A phenylalanine on a surface loop is the most distinctive residue of this site on a putative integron gene cassette protein from bacteria. The starting binder, an antibody Fv, meets that ring along with nearby helical residues and a strand. Every structure and binding effect described here is computed, and none is measured.

Target sequence: MTKLTTRDSNGHDVRIGDSIRVLSLDMDAFDFLQENERNDIESMIDEVFEVEDTYKSGTAKITKSLNRGRGRSETHTITLLPMQFQLVQSTLAGV

Starting design: VH: QVQLEQSGAEVKKPGSSVKVSCKASGPTSDRYVDSWVRQAPGQGLEWMGRILPIAESTNYAQKFQGRVTFTADKSTATSYMELRSLKSEDTAVYYCARRLALTPLRPYDVWGLGTTVTVSS VL: DIVMTQSPLSLPVIPGEPASISCRSSQSLVNSNGNTFLDWYLQKPGQSPQLLIYLASNRFSGVPDRFSGSGSGTDFTLTISRVEAEDVGVYYCLQTLSSISPTFGGGTKLEIK

Here is the predicted structure of the unmutated complex.
Amino acid sequence: MTKLTTRDSNGHDVRIGDSIRVLSLDMDAFDFLQENERNDIESMIDEVFEVEDTYKSGTAKITKSLNRGRGRSETHTITLLPMQFQLVQSTLAGV
Amino acid sequence: QVQLEQSGAEVKKPGSSVKVSCKASGPTSDRYVDSWVRQAPGQGLEWMGRILPIAESTNYAQKFQGRVTFTADKSTATSYMELRSLKSEDTAVYYCARRLALTPLRPYDVWGLGTTVTVSS
Amino acid sequence: DIVMTQSPLSLPVIPGEPASISCRSSQSLVNSNGNTFLDWYLQKPGQSPQLLIYLASNRFSGVPDRFSGSGSGTDFTLTISRVEAEDVGVYYCLQTLSSISPTFGGGTKLEIK
């Protein structure tokens, strides 16, 4: 089934597999986290991620994985609004 | 007063999937966190992960990473837990628990009654 | 993960007498602000867990004052000053210092002798 495209902050089409940079996050939504955990979320700003999914709402899903040693990893999945991300590299260009 | 209503008991075969719902009733907001906790027969409580619906943000316990998906429908104040590739050891009661405010100082105030999932061939 | 160890596994009591349940964590549960992230739950037979104590010592709304929590750091105690028949069930501690990996203790079954 064909997944919907969304658009980034500049109006460029974005699809599953594209690389996007996070421009902003609503950090108040994460106030339930401890300070160090909140900092891990905030560190996603200005980082580049692969789009995992897109939704009819126009949002894009990404995940940050944190290595905690001994083969342990922690993941933080969030969904971004168009104004919160910018396309860095499209899969159309590389395929 | 917020109450959490969970979907009914399920009997599943190994290798299949189950999706459990958790719907809030009473006065609601969209600023809450849902966690899923399971309990195998005669065993203790095991945290599975959480969802923050307002940001559509999830964390999963490493044991379930890759097999579980949490989703939410904010318009109906409903959260969902889907567990895939079921094994007999996934037989358990599955609880949703809700943290009613976005602060680390708030506990999981409200619990659903649980959904029994039985996985057997 | 932070390991939570409860003792005893089973605690038979006589109604009207006090009871104490221990919970120990593999690391301190105190955050940089000085708050202690240890909660206590009771699961009565056939029921879902219900919150008793949060932040180590705060009684949740509606919880009788015979329940109290104490401790800081890694060593915690739930005390019931006078056990009643309705208090039977399994008691769990929960650490929430890690919001992304909370962990429960193994449980302590309180039962009437």
């Amino acid at each position: 089934m064909t997944k919907l495209t969304t658009r980034d902050s500049n109006g460029h089409d974005v699809r599953i597999g594209d690389s996007i940079r996070v421009l902003s996050l609503d950090m108040d939504a994460f106030d339930f986290l401890q300070e160090n955990e909140r900092n891990d979320i905030e560190s996603m700003i200005d980082e580049v991620f692969e789009v995992e999914d897109t939704y009819k709402s126009g949002t894009a899903k990404i995940t940050k994985s944190l290595n905690r040693g001994r083969g342990r990893s922690e993941t933080h999945t969030i969904t971004l609004l168009p104004m919160q991300f910018q396309l860095v590299q499209s899969t159309l260009a590389g395929v | 007063q917020v109450q959490l209503e969970q979907s009914g008991a399920e009997v599943k075969k190994p290798g299949s999937s189950v999706k459990v719902s958790c719907k809030a009733s009473g006065p609601t907001s969209d600023r809450y966190v849902d966690s899923w906790v399971r309990q195998a027969p005669g065993q203790g409580l095991e945290w599975m992960g959480r969802i923050l619906p307002i940001a559509e943000s999830t964390n999963y316990a490493q044991k379930f990473q890759g097999r579980v998906t949490f989703t939410a429908d904010k318009s109906t104040a409903t959260s969902y837990m889907e567990l895939r590739s079921l094994k007999s050891e996934d037989t358990a009661v599955y609880y949703c628990a809700r943290r009613l405010a976005l602060t680390p100082l708030r506990p999981y105030d409200v619990w659903g009654l649980g959904t029994t999932v039985t996985v057997s061939s | 993960d932070i390991v939570m160890t409860q003792s005893p596994l089973s605690l038979p009591v006589i109604p009207g007498e006090p009871a104490s349940i221990s919970c120990r964590s593999s690391q301190s549960l105190v955050n940089s602000n000085g708050n202690t992230f240890l909660d206590w739950y009771l699961q009565k037979p056939g029921q879902s867990p219900q919150l008793l104590i949060y932040l180590a010592s705060n009684r949740f709304s509606g919880v009788p004052d015979r329940f109290s929590g104490s401790g800081s750091g890694t060593d915690f105690t739930l005390t019931i000053s006078r056990v009643e028949a309705e208090d039977v069930g399994v008691y769990y501690c929960l650490q929430t210092l890690s919001s992304i990996s909370p962990t429960f203790g193994g449980g302590t079954k309180l039962e009437i002798k």

Numbering runs sequentially along each chain and follows no antibody scheme. The loop phenylalanine is target Phe32.

## Round 1: Heavy-chain 58

Q: What does heavy-chain Thr58 to Ser do in CDR-H2?

A: Predicted affinity falls, so the starting design stays. Both residues make a backbone-to-backbone hydrogen bond with target Thr77 in the strand. The edit removes only a methyl group, and the contacts do not explain the loss.

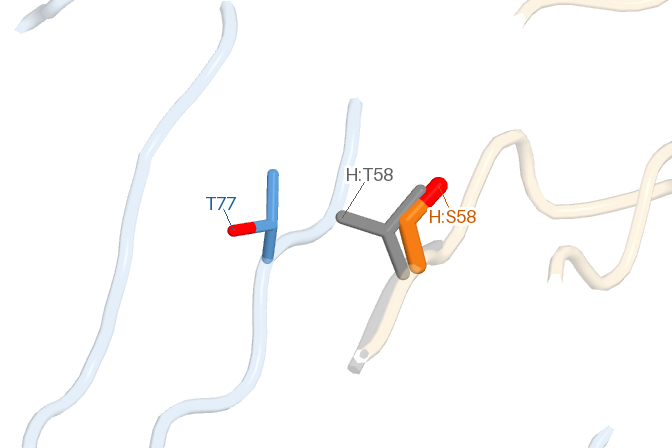
Heavy-chain Thr58 to Ser beside target Thr77, with the old side chain gray, the new one orange and the target blue. These views use one predicted model apiece and draw its polar contacts as dashes; the discussion ignores those that don't recur across predictions.

## Round 2: Heavy-chain 57 and 103

Q: How does heavy-chain Ser57 to Tyr in CDR-H2 fare alongside heavy-chain Thr103 to Ser in CDR-H3?

A: The pair is predicted to be advantageous and gives the best design so far. Ser57 lies against target Phe30 and Ile78 and hydrogen-bonds to the backbone of target Thr77. Tyr57 instead reaches target Phe30, Phe32, Ile41 and His76, and hydrogen-bonds to that histidine. A ring with a polar tip plausibly suits this largely hydrophobic patch. Position 103 only grazes target Asp31 and Phe32 either way, although this round cannot separate the edits.

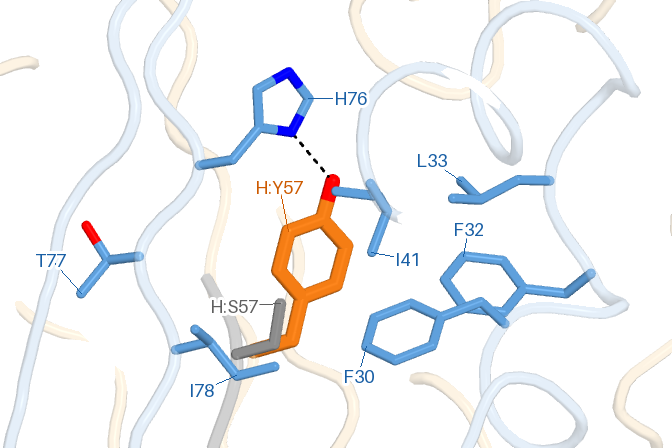
Heavy-chain Ser57 to Tyr among target Phe30, Phe32, Ile41 and His76.

## Round 3: Light-chain 98

Q: What follows from light-chain Ser98 to Gln in CDR-L3?

A: The edit is predicted to be tolerated, with no clear gain, and is not kept. Either side chain only brushes target Glu37, so the longer amide apparently finds little to do.

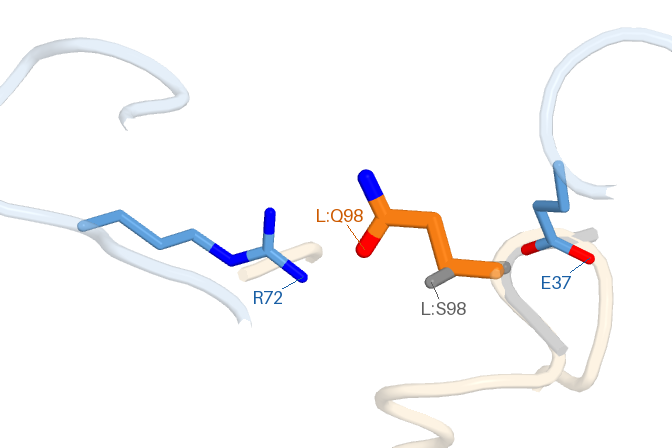
Light-chain Ser98 to Gln near target Glu37 and Arg72.

## Round 4: Heavy-chain 103 and light-chain 99

Q: What happens with heavy-chain Ser103 to Leu and light-chain Ser99 to Leu?

A: Predicted affinity decreases, and both serines stay. In CDR-L3, Leu99 keeps a backbone hydrogen bond to target Glu37 and adds contact with target Phe32, but it cannot replace the bond from serine's hydroxyl to that glutamate. Heavy-chain 103 remains peripheral, while heavy-chain Tyr57 loses contact with target Phe32. Depriving a carboxylate of a partner may cost more than the added packing returns, but neither edit is tested alone.

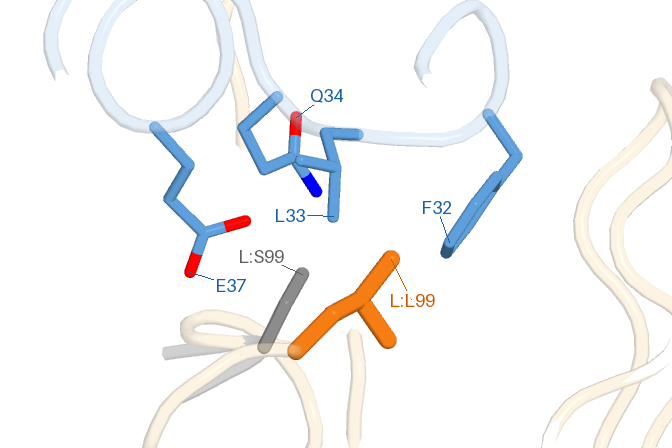
Light-chain Ser99 to Leu with target Phe32, Leu33, Gln34 and Glu37.

## Round 5: Heavy-chain 50 and 52

Q: How does CDR-H2 respond to heavy-chain Arg50 to Tyr and Leu52 to Phe?

A: Predicted affinity holds about level, and neither edit is carried forward. Tyr50 rests against target Phe32, as arginine does. Phe52 retains leucine's contacts with target Ala29 and Phe32 but loses target Phe30. The new rings seem to redistribute the packing without improving it.

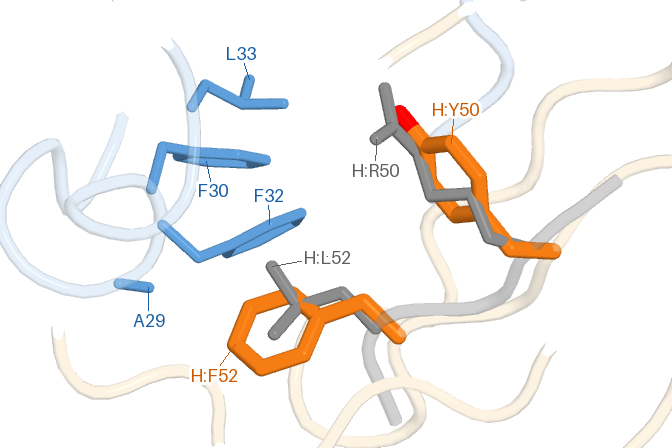
Heavy-chain Arg50 to Tyr and Leu52 to Phe near target Ala29, Phe30 and Phe32.

## Round 6: Heavy-chain 103 and light-chain 100

Q: What comes of heavy-chain Ser103 to Thr with light-chain Ile100 to Met?

A: This pair is predicted to be tolerated, leaving the best design so far unchanged. In CDR-L3, methionine reproduces isoleucine's packing against target Glu37, Glu74 and His76, and its backbone hydrogen bond to Glu37. The restored Thr103 still hardly reaches the target, which suggests that heavy-chain Tyr57 is the more important edit of round 2.

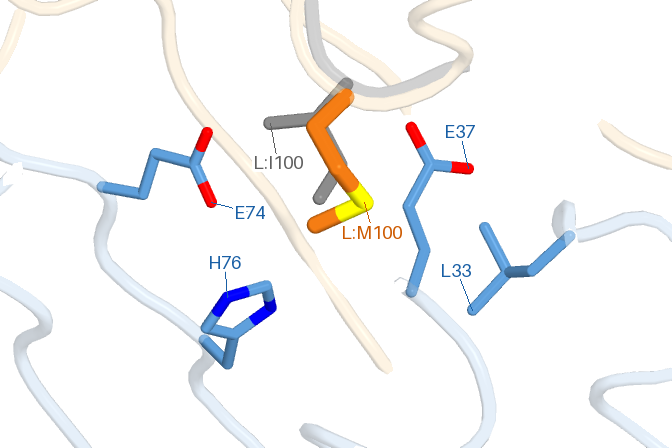
Light-chain Ile100 to Met beside target Glu37, Glu74 and His76.

## Round 7: Heavy-chain 104 and light-chain 98

Q: What if heavy-chain Pro104 to Glu in CDR-H3 accompanies light-chain Ser98 to Gln?

A: Predicted affinity rises, and both edits join the best design so far. Pro104 leans on target Phe32, whereas Glu104 makes a backbone-to-backbone hydrogen bond with it. Replacing proline frees the backbone and supplies an amide hydrogen, which may allow that bond. Target Phe32 also gains heavy-chain Ala101 as a neighbor and loses heavy-chain Arg50 and Tyr57, with the tyrosine picking up target Ile78.

Light-chain Gln98 only skims target Glu37 and Arg72. Because it changes little by itself in round 3, the gain appears to depend on Glu104, alone or in combination.

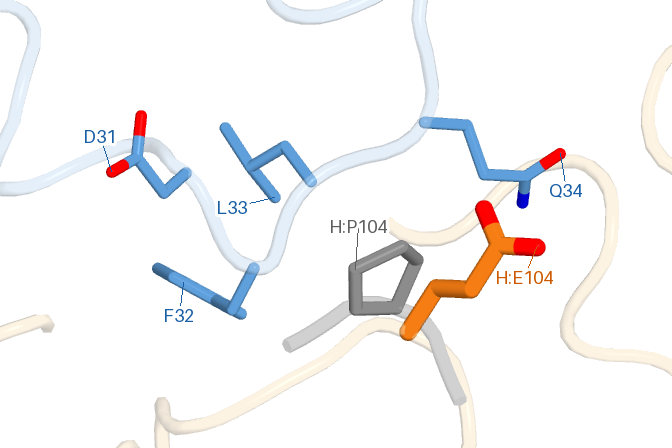
Heavy-chain Pro104 to Glu beside target Asp31, Phe32, Leu33 and Gln34.

## Round 8: Light-chain 102

Q: What is the effect of light-chain Pro102 to Leu in CDR-L3?

A: Predicted affinity is essentially unchanged, and proline stays. Neither residue keeps a lasting contact with the target, so removing this proline probably offers no new bond across the interface.

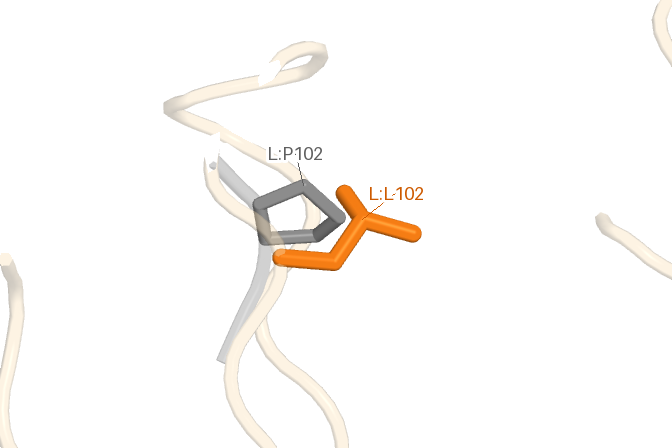
Light-chain Pro102 to Leu, with no target residue near enough to draw.

## Round 9: Heavy-chain 57 and 58

Q: Where do heavy-chain Tyr57 to Ile and Thr58 to Glu lead?

A: Predicted affinity falls steeply, and the pair is dropped. Ile57 keeps tyrosine's contacts with target Phe30, Ile41 and Ile78 but neither touches nor hydrogen-bonds to target His76. Glu58 preserves the backbone bond with target Thr77. Elsewhere, hydrogen bonds disappear between heavy-chain Glu56 and target Thr79, and between heavy-chain Glu104 and target Phe32. Losing the histidine contact may matter, though the new charge could also contribute.

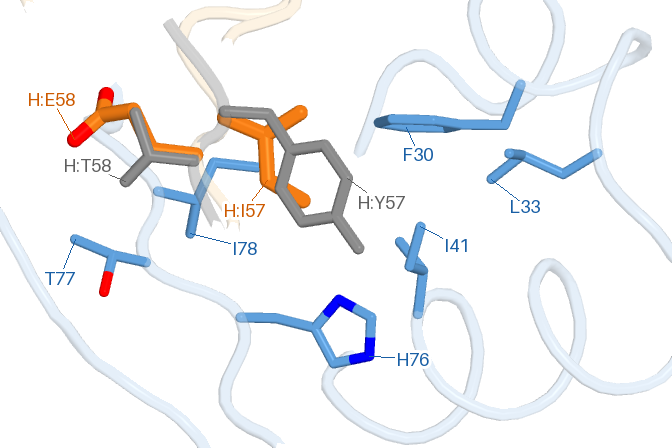
Heavy-chain Tyr57 to Ile and Thr58 to Glu with target Phe30, Ile41, His76 and Thr77.

## Round 10: Heavy-chain 50 and 59

Q: How do heavy-chain Arg50 to Lys and Asn59 to Gln fare in CDR-H2?

A: Together they are predicted to be tolerated, but they are not adopted. Arg50 scarcely reaches target Leu33, whereas Lys50 forms a salt bridge with target Glu37. Gln59 gives up asparagine's hydrogen bonds to target His76 and the backbone of target Thr75, and heavy-chain Glu104 loses its bond to target Phe32. The gains and losses may cancel.

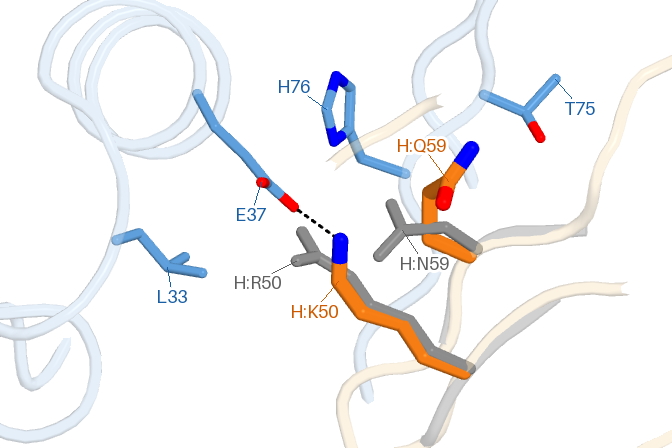
Heavy-chain Arg50 to Lys and Asn59 to Gln near target Leu33, Glu37, Thr75 and His76.

## Round 11: Heavy-chain 59 and light-chain 31

Q: What results from heavy-chain Asn59 to Asp plus light-chain Asn31 to Ser in CDR-L1?

A: The pair is predicted to be severely damaging and is discarded. Beforehand, Asn59 hydrogen-bonds to target Thr75 and His76, and Asn31 to target Gln34. The variant cannot be placed reliably on the target, so its contacts are unknown. Aspartate lacks asparagine's side-chain hydrogen-bond donor and serine has less reach, so either edit could be responsible.

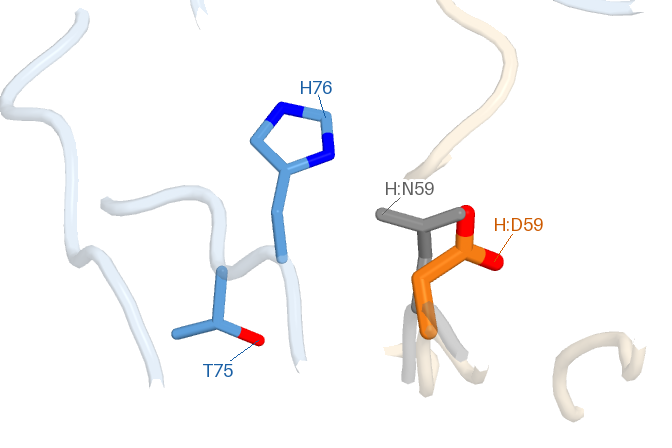
Heavy-chain Asn59 to Asp with target Thr75 and His76.

## Round 12: Heavy-chain 57

Q: What does heavy-chain Tyr57 to Glu do on its own?

A: Predicted affinity decreases sharply, so tyrosine stays. No dependable bound arrangement emerges for this variant, but the loss traces to a single edit. A likely reason is that a carboxylate is a poor substitute for a ring against hydrophobic target Phe30, Ile41 and Ile78.

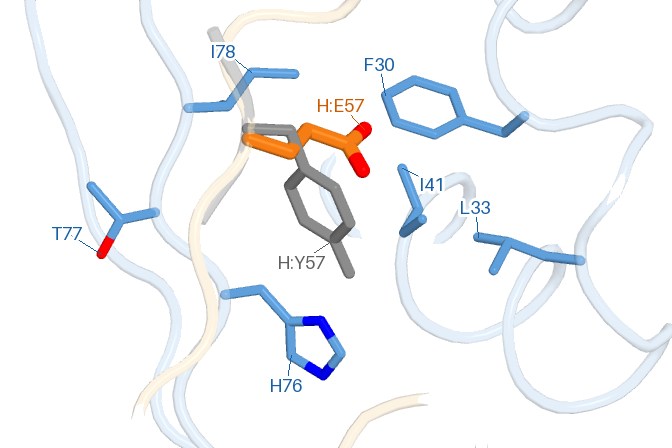
Heavy-chain Tyr57 to Glu, laid onto the earlier design's pose, among target Phe30, Ile41, His76 and Ile78.

## Round 13: Heavy-chain 50 and 99

Q: What happens when heavy-chain Arg50 to Ser is paired with heavy-chain Arg99 to Thr?

A: A large fall in predicted affinity follows, and both arginines are retained. Arg99 in CDR-H3 lies against target Phe32 and Arg50 grazes target Leu33, while neither replacement holds a contact. Heavy-chain Asn59 also loses its bonds to target Thr75 and His76. The short side chains may leave the interface poorly supported, although size and charge change together here.

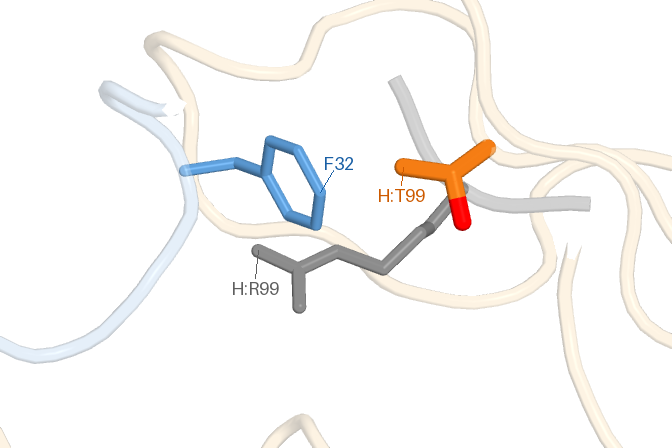
Heavy-chain Arg99 to Thr beside target Phe32.

## Round 14: Heavy-chain 52 and 57

Q: How does the design take heavy-chain Leu52 to Phe and Tyr57 to Leu?

A: The combination is predicted to be damaging and is set aside. Phe52 adds target Ala29 to the existing contacts with target Phe30 and Phe32. Leu57 still meets target Phe30 and Ile41 but loses target His76 and Ile78, and the backbone bond from heavy-chain Glu104 disappears. As in round 9, an aliphatic side chain seems to do only part of tyrosine's job, though a second edit again clouds the comparison.

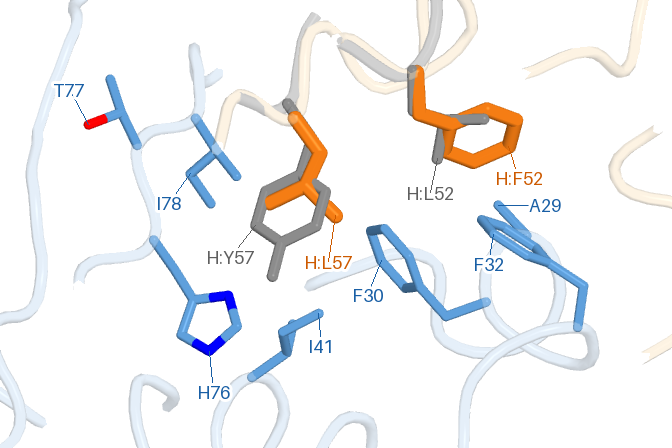
Heavy-chain Leu52 to Phe and Tyr57 to Leu among target Ala29, Phe30, Ile41 and His76.

## Round 15: Heavy-chain 58

Q: What does heavy-chain Thr58 to Ser do in the present design?

A: Predicted affinity increases, making this the best design so far. The backbone bond with target Thr77 persists. Elsewhere, target Glu37 gains a salt bridge with heavy-chain Arg50 and loses a hydrogen bond to the backbone of light-chain Ser99.

The same edit lowers predicted affinity in round 1, so its effect depends on the surrounding sequence. Serine may let the loop settle differently now that heavy-chain Tyr57 is next door, but its own contact does not show why.

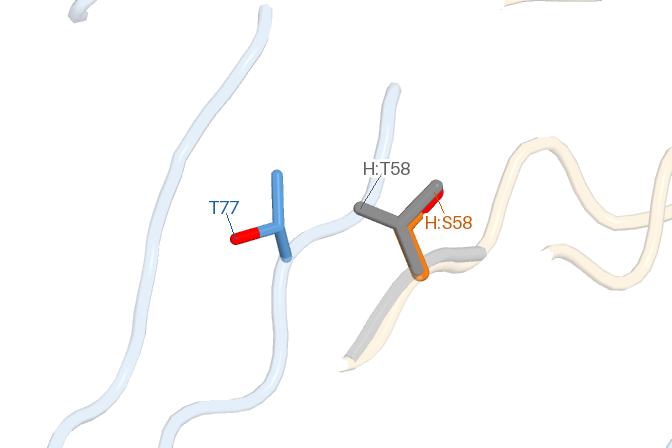
Heavy-chain Thr58 to Ser opposite target Thr77.

## Round 16: Heavy-chain 52 and 104

Q: What follows from heavy-chain Leu52 to Asn and Glu104 to Asp?

A: Predicted affinity falls a long way, and neither edit is kept. Polar Asn52 still touches target Phe32 but loses target Phe30. The backbone bond at position 104 shifts from target Phe32 to Asp31. Heavy-chain Arg99 also leaves target Phe32, and heavy-chain Asn59 loses its bond to target Thr75. Reduced hydrophobic cover, a displaced loop or both could explain the result.

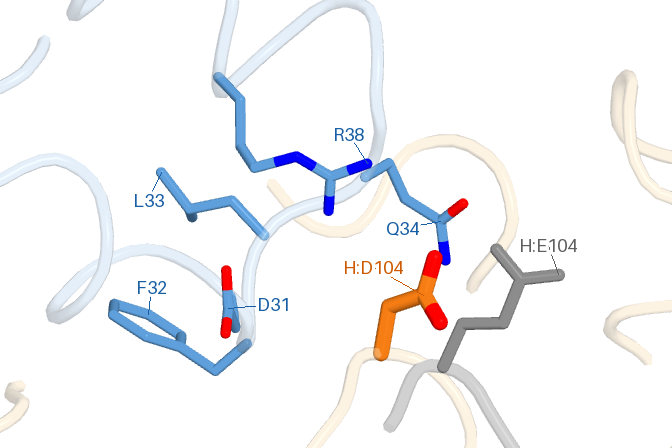
Heavy-chain Glu104 to Asp near target Asp31, Phe32, Gln34 and Arg38.

## What the predictions favor

The best design overall comes from round 15. It carries heavy-chain Ser57 to Tyr, Thr58 to Ser, Thr103 to Ser and Pro104 to Glu, plus light-chain Ser98 to Gln. Its predicted affinity is far above that of the starting design, and its interface is modelled with confidence.

Final design: VH: QVQLEQSGAEVKKPGSSVKVSCKASGPTSDRYVDSWVRQAPGQGLEWMGRILPIAEYSNYAQKFQGRVTFTADKSTATSYMELRSLKSEDTAVYYCARRLALSELRPYDVWGLGTTVTVSS VL: DIVMTQSPLSLPVIPGEPASISCRSSQSLVNSNGNTFLDWYLQKPGQSPQLLIYLASNRFSGVPDRFSGSGSGTDFTLTISRVEAEDVGVYYCLQTLQSISPTFGGGTKLEIK

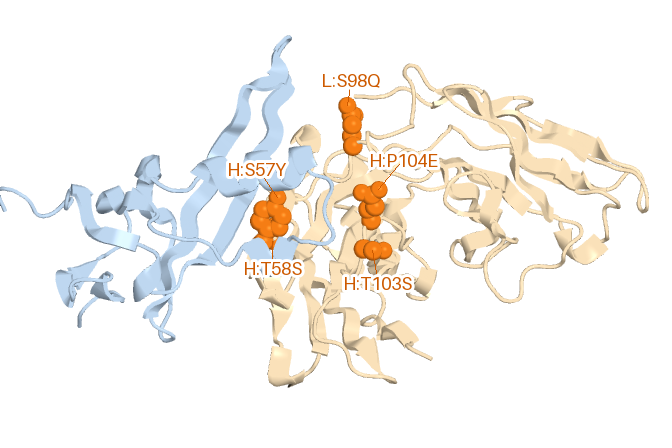
The final complex, with the target pale blue, the binder pale orange and side chains that differ from the start as orange spheres.

The clearest predicted preference is for tyrosine at heavy-chain 57, where it covers target Phe30, Ile41 and Ile78 and hydrogen-bonds to target His76. Around target Phe32, the favored design supplies nonpolar packing from heavy-chain Val33, Leu52 and Ala101, the long side chain of heavy-chain Arg99, and a backbone bond from heavy-chain Glu104.

The target's strand takes backbone bonds from heavy-chain 56 and 58 and a hydrogen bond from heavy-chain Asn59. Whether serine or threonine suits position 58 depends on context. Polar partners complete the modelled interface: heavy-chain Arg50 and light-chain Ser99 for target Glu37, and light-chain Asn31 for target Gln34. Light-chain 98, 100 and 102 appear tolerant of the edits tried.

The predictions argue most directly against glutamate at heavy-chain 57. With less certainty, because the edits come in pairs, they also disfavor aliphatic residues there, leucine at light-chain 99, serine at light-chain 31 and, in the heavy chain, a polar residue at 52, aspartate at 59 or 104, and short replacements for Arg50 and Arg99.